# Side-chain requirements of a nanobody against FosA

The target is the bacterial fosfomycin resistance protein FosA, a glutathione transferase: MTITNINHITLAVSNIHRAFSFYKDVLGFKPLVKWDQGAYFLIGDFWFCLNVDLAREPQSCYTHYAFSVSSEDFEMMADKIQNSGAHIFKENTSPGESLYFLDPDGHKLEIHVGNSEARIAAKKANLGNWKNVEWFV

The starting binder is a nanobody (VHH): QVQLQESGGGLVQPGGSLRLSCAASGFTLGYFAMSWVRQAPGEGREWVSTIRGFGGITYYADSVKGRFTIARDNVKNTLYLLMDSLKSDDTAVYYCAILWNYRKEFRYWGQGTQVTVSS

Computed backbone of the complex, before any changes:
Amino acid sequence: MTITNINHITLAVSNIHRAFSFYKDVLGFKPLVKWDQGAYFLIGDFWFCLNVDLAREPQSCYTHYAFSVSSEDFEMMADKIQNSGAHIFKENTSPGESLYFLDPDGHKLEIHVGNSEARIAAKKANLGNWKNVEWFV
Amino acid sequence: QVQLQESGGGLVQPGGSLRLSCAASGFTLGYFAMSWVRQAPGEGREWVSTIRGFGGITYYADSVKGRFTIARDNVKNTLYLLMDSLKSDDTAVYYCAILWNYRKEFRYWGQGTQVTVSS
Repeated sequence: MTITNINHITLAVSNIHRAFSFYKDVLGFKPLVKWDQGAYFLIGDFWFCLNVDLAREPQSCYTHYAFSVSSEDFEMMADKIQNSGAHIFKENTSPGESLYFLDPDGHKLEIHVGNSEARIAAKKANLGNWKNVEWFV
Repeated sequence: QVQLQESGGGLVQPGGSLRLSCAASGFTLGYFAMSWVRQAPGEGREWVSTIRGFGGITYYADSVKGRFTIARDNVKNTLYLLMDSLKSDDTAVYYCAILWNYRKEFRYWGQGTQVTVSS
């Protein structure tokens, strides 16, 4: 018996109307339902959730969520996100195109071109600053 | 596919007015910084005006301030340039384009529309 996938992710937000508009209009997630305390979206087949939680505070740690975008769409999507006023919190130094930005509640997000196979191939060719690497593939 | 199509150019006397249109397809115009850029015969391209995405803040080159107005209609997905008090040195081909903030460059140019101000 095994875990087969991530079923959904829920992000805590302080203002459901503001958050809903960002994920719907800026990121283009497909809305399923919105109510006074939350919202559900699809990203393709992936179930993505917002829930009101006024205890939410921005965190300094690196924890973030990366969403896929095609190489064809990356630059236009990155431009749209920047035009929305989203804060860019770091420059990309990793293989593959990425934009690192904050949502309105300070969740760290990323749009990324690439997948795990592409990343592993790039790192096998050049480890960069990785040390004591153990490969399982 | 992203496409821009300019129209509304023509021949006009000094002091006259024109309205240029730029129909956009393949994207939602209101999310991007949209610009008008012109090119006079034998010269390079000159930035004229920009309207920002989302907020709609407008910017103008000094040469056109007070005479030109940039606007957009998000329902028709169309950008406009209202040109008043036209002068002979406004004679140019006028292009619309996306001003890509991510790369700080103009992209997805239309074919242009000719404006001629005859003295």

The site is mostly helical, comprising target residues between Phe74 and Ser84 together with Asp25 and Val26. Beside them lie FosA's loop residue Glu97 and strand residues Ser98 and Leu99. Numbering is sequential along each chain and follows no antibody scheme.

All structures and effects on binding described here come from computation, not measurement. Each mutant is made from, and compared with, the running best, initially the starting design.

## The centre of CDR3

Tyr102Asn is expected to hurt binding and is not kept. The binder's tyrosine lies against target Phe74, Ala78, Asp79, Gln82 and Leu99, with a backbone hydrogen bond to Asp79. The mutant cannot be placed reliably, perhaps because a small polar amide is a poor cover for this partly hydrophobic patch.

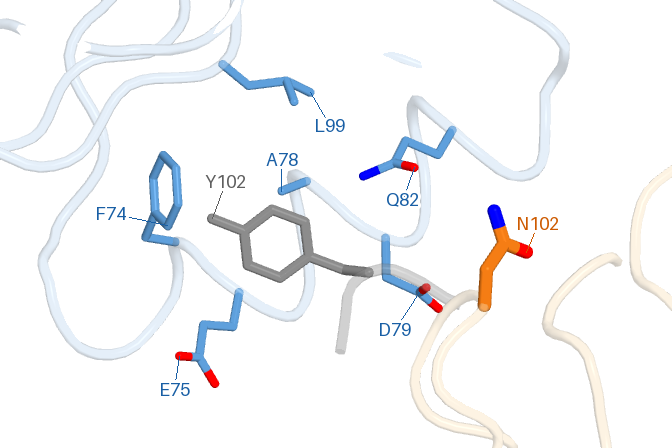
Tyr102Asn laid onto the earlier pose near target Phe74, Ala78 and Leu99, with the old side chain gray, the new one orange and target residues blue. Here and below, any dashes link polar atoms that lie close in one sampled model; only those that persist from model to model count as bonds in the text.

Asn101Leu is expected to help, and becomes the running best. Leucine keeps the backbone hydrogen bond to target Asp79 and adds packing against target Asn83. That added burial plausibly outweighs two losses: binder Tyr31's backbone bond to target Asn83, and binder Arg103's packing against target Glu75.

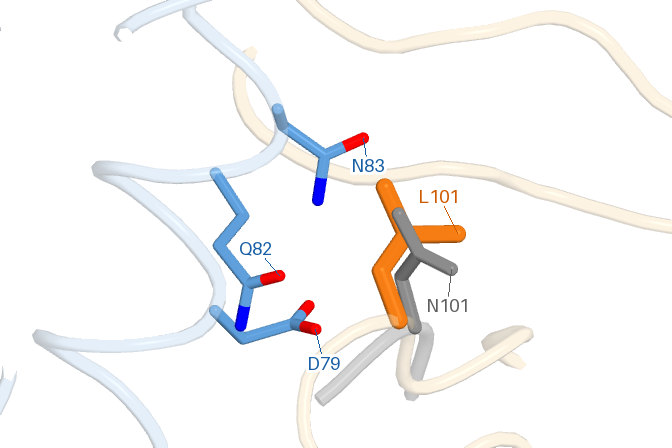
Asn101Leu beside target Asp79, Gln82 and Asn83.

## CDR2 and CDR1 along the helix

Arg52Gln+Gly53Glu, in CDR2, is expected to hurt greatly and is dropped. Binder Arg52 only grazes target Gln82 and Asn83, whereas binder Gly53 makes a backbone hydrogen bond to Asn83. No dependable complex emerges for the mutant. Glutamate may crowd this close backbone approach, but neither substitution is tested alone.

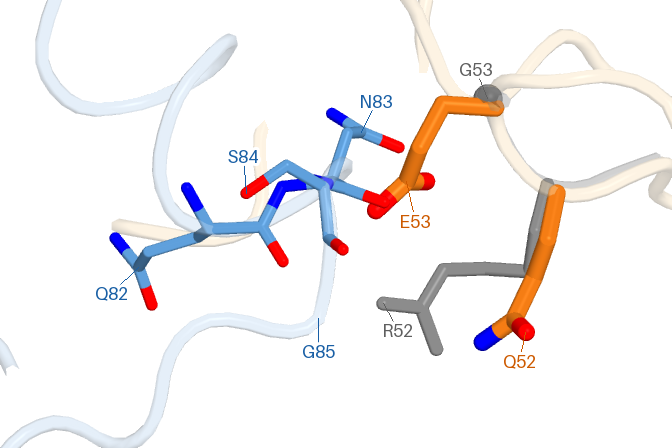
Arg52Gln+Gly53Glu laid onto the earlier pose, with target Gln82, Asn83 and Ser84.

For Tyr31Phe, in CDR1, little change in binding is expected, and tyrosine stays. Either ring rests against target Lys80, suggesting that the hydroxyl adds little.

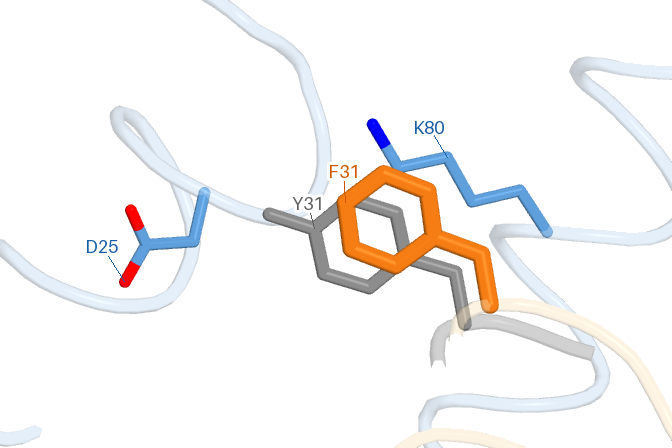
Tyr31Phe with target Asp25 and Lys80.

## Contacts around target Glu75 and Asn83

Tyr102Leu+Arg103Tyr, in CDR3, is expected to be about neutral and is not adopted. Leucine retains the backbone bond to target Asp79 but gives up the ring's broad packing. At binder position 103, a salt bridge to target Glu75 becomes a hydrogen bond with packing. One change may offset the other, or both may matter little.

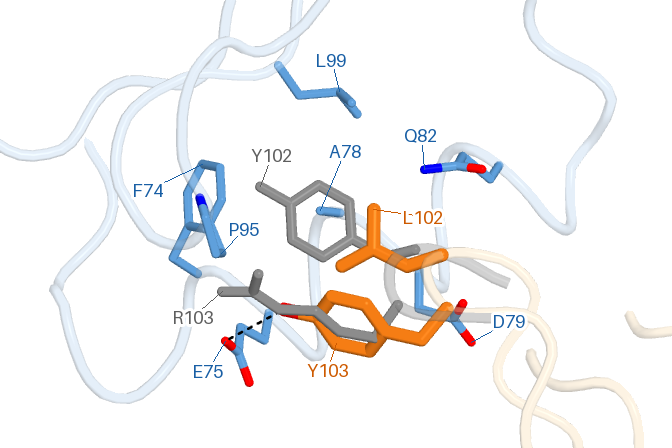
Tyr102Leu+Arg103Tyr with target Phe74, Glu75, Asp79 and Leu99.

Ala33Gly, in CDR1, is expected neither to help nor to hurt, so alanine remains. The hydrogen bond to target Asn83 survives, as suits a backbone contact that needs no methyl group.

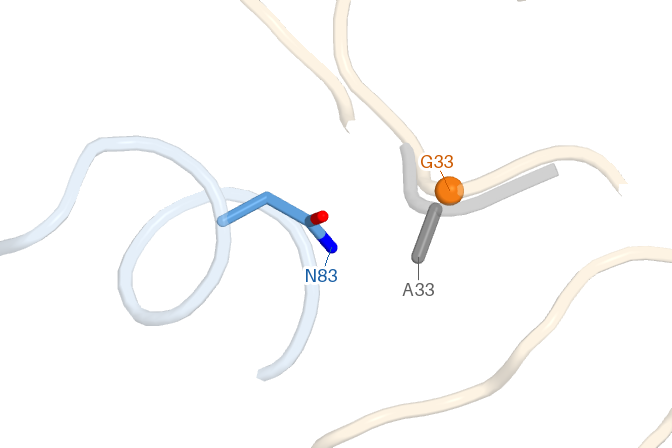
Ala33Gly next to target Asn83.

Phe54Ser+Arg103Lys, spanning CDR2 and CDR3, is expected to hurt severely and is discarded. In the running best, binder Phe54 covers target Val26, Lys80, Asn83 and Ser84, while binder Arg103 pairs with target Glu75. The mutant's placement is uncertain. Since lysine preserves the charge, the missing ring is the likelier cause, though the pair cannot establish this.

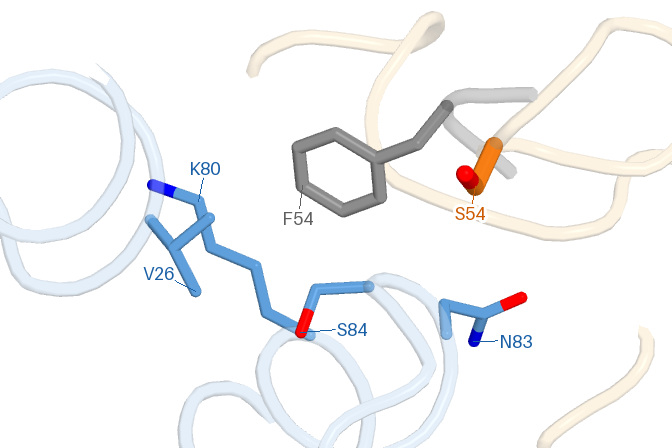
Phe54Ser with target Val26, Lys80, Asn83 and Ser84.

## CDR3 at target Asp79, and the CDR2 patch

Trp100Asp is expected to help and is carried forward. Tryptophan lies across target Glu75, Met76 and Asp79, whereas aspartate touches only Asp79, bringing two negative charges close together. Binder Leu101 gains a backbone bond to target Gln82, while binder Tyr102 loses its bond to target Asp79. These contacts do not readily explain the gain, though removing bulk may let the loop settle differently.

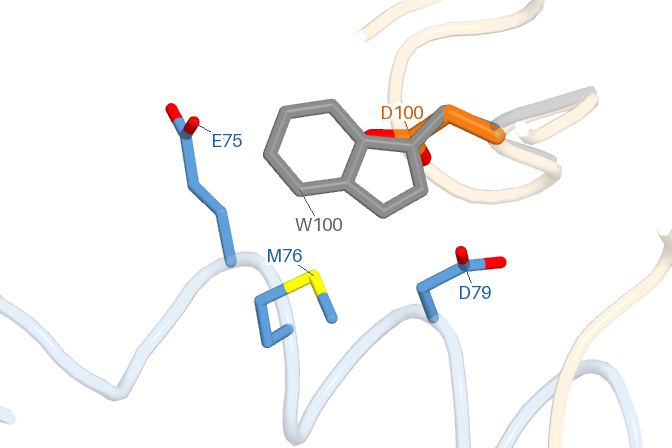
Trp100Asp facing target Glu75, Met76 and Asp79.

The reversion Leu101Asn is expected to hurt greatly, so leucine stays. By now it packs against target Gln82 and Asn83 and makes backbone bonds to target Asp79 and Gln82. Asparagine yields no trustworthy pose. Both directions of this exchange favor leucine, whose nonpolar packing may steady the bonded backbone.

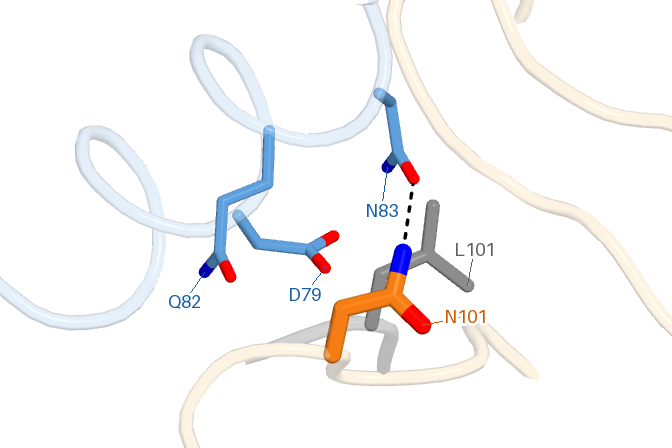
Leu101Asn with target Asp79, Gln82 and Asn83.

Together, Phe54Val+Asp100Asn are expected to help, giving a new running best. Valine reaches only target Ser84, a smaller footprint than the ring's. Asparagine still touches target Asp79, now without the like charge, and hydrogen-bonds to target Glu75. Binder Tyr102 loses its packing against target Asp79 and Gln82 but hydrogen-bonds to target Glu97, which also gains a salt bridge from binder Arg103. Relief of repulsion is a plausible explanation, although neither substitution is isolated.

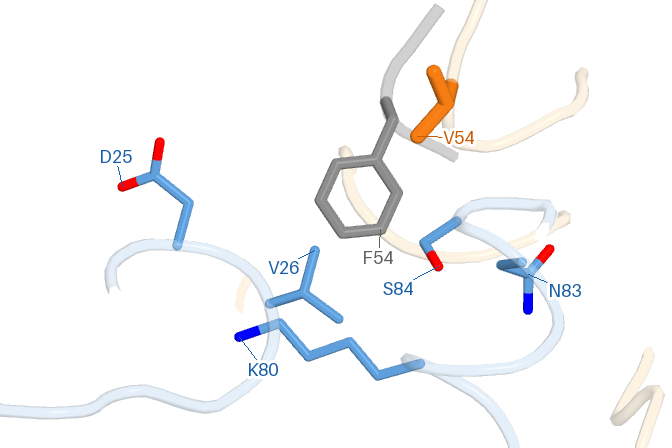
Phe54Val with target Val26, Lys80, Asn83 and Ser84.

Val54Phe+Leu99Phe is also expected to help, and both substitutions are kept. The restored CDR2 ring again spans target Val26, Lys80, Asn83 and Ser84, while binder residue 99 scarcely meets target Asp79 as either leucine or phenylalanine. The contacts point to position 54, but an effect of Phe99 on the shape of CDR3 cannot be excluded.

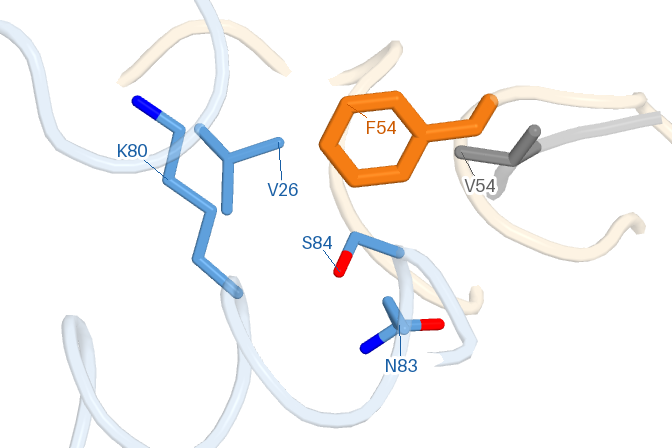
Val54Phe beside target Val26, Lys80, Asn83 and Ser84.

## The aromatic residues of CDR1 and CDR3

Tyr31Arg+Tyr102Asn is expected to hurt badly and is set aside. Beforehand, binder Tyr31 rests on target Lys80, and binder Tyr102 covers target Phe74, Ala78 and Leu99 while bonding to Glu97. The mutant has no reliable arrangement. Asparagine at 102 was already unfavorable alone, and arginine near the target's lysine may add repulsion.

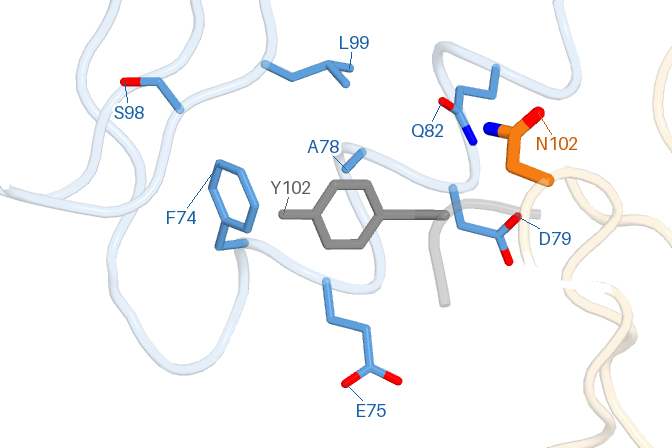
Tyr102Asn laid onto the earlier pose, with target Phe74, Ala78 and Leu99.

Phe32Thr+Tyr102His is expected to hurt by a wide margin, leaving the running best unchanged. Binder Phe32 sits against target Met76, Asp79 and Lys80, whereas threonine hardly reaches the helix. Histidine keeps contact with target Phe74 and Ala78, loses Leu99, and bonds to Gln82 in place of Glu97. Binder Leu101 also loses its backbone bond to target Gln82. Reduced packing at either position could be responsible.

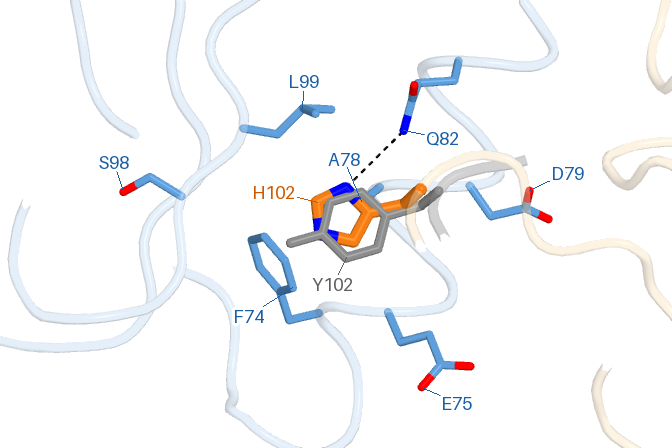
Tyr102His with target Phe74, Ala78, Gln82 and Leu99.

On its own, Phe32Lys is expected to hurt greatly and is rejected. Lysine gives up the ring's contacts and merely brushes target Asn83, while binder Phe27, Ile98 and Tyr108 all lose touch with target Met76. New packing by binder Tyr31 against target Asp79 and Asn83, and a bond from binder Arg52 to the backbone of target Gln82, do not compensate. Phe32 thus appears to organize a hydrophobic cluster around the methionine.

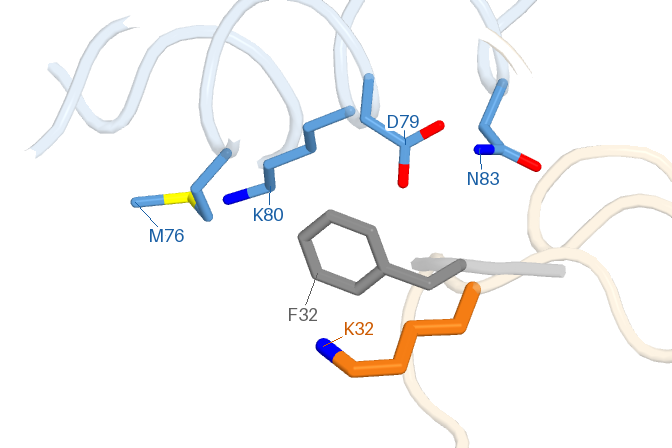
Phe32Lys with target Met76, Asp79, Lys80 and Asn83.

Phe27Pro+Arg107Gln is expected to hurt and is not retained. Proline still touches target Met76, but glutamine cannot replace arginine's salt bridge to target Glu75. Binder Ile98 loses its contact with target Met76, and binder Asn100 and Tyr102 lose their hydrogen bonds to target Glu75 and Glu97, although the tyrosine gains packing against Glu75. The lost charge, proline's backbone constraint or both may be at work.

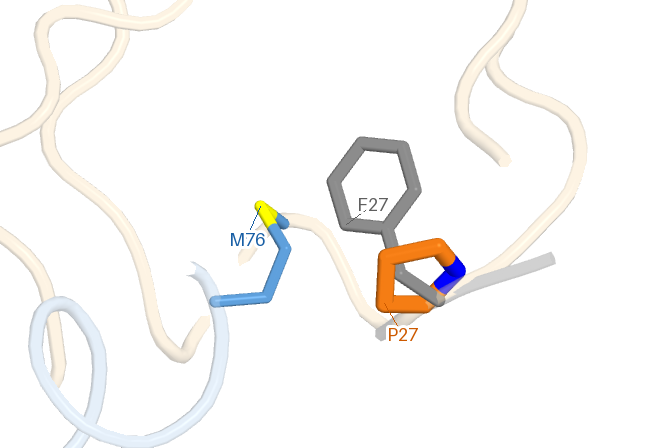
Phe27Pro beside target Met76.

## What the site favors

The overall best design carries Leu99Phe+Trp100Asn+Asn101Leu and is predicted to bind far better than the start: QVQLQESGGGLVQPGGSLRLSCAASGFTLGYFAMSWVRQAPGEGREWVSTIRGFGGITYYADSVKGRFTIARDNVKNTLYLLMDSLKSDDTAVYYCAIFNLYRKEFRYWGQGTQVTVSS

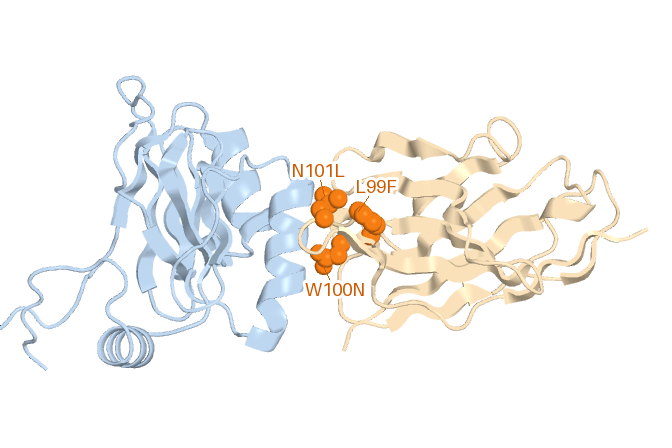
The whole final complex, with FosA pale blue, the nanobody pale orange, and the side chains from Leu99Phe, Trp100Asn and Asn101Leu as orange spheres.

The predictions favor hydrophobic cover along the FosA helix. Binder Phe32 surrounds target Met76 together with binder Phe27, Ile98 and Tyr108, and leucine at 101 lies against target Gln82 and Asn83. Phenylalanine appears preferable at binder position 54, although that evidence comes only from paired substitutions. Tyrosine at 102 suits the patch formed by target Phe74, Ala78 and Leu99, with leucine tolerated there alongside Arg103Tyr. Binder position 31 accepts tyrosine or phenylalanine, and 33 alanine or glycine.

Toward the acidic target residues Glu75, Asp79 and Glu97, the predictions favor a compact, probably neutral polar side chain at binder position 100, with arginines at 103 and 107 supplying salt bridges. They disfavor lysine at 32 and asparagine at 101 or 102. Less certainly, they argue against small polar residues at 32 or 54, and against a bulky acid in place of the binder's Gly53.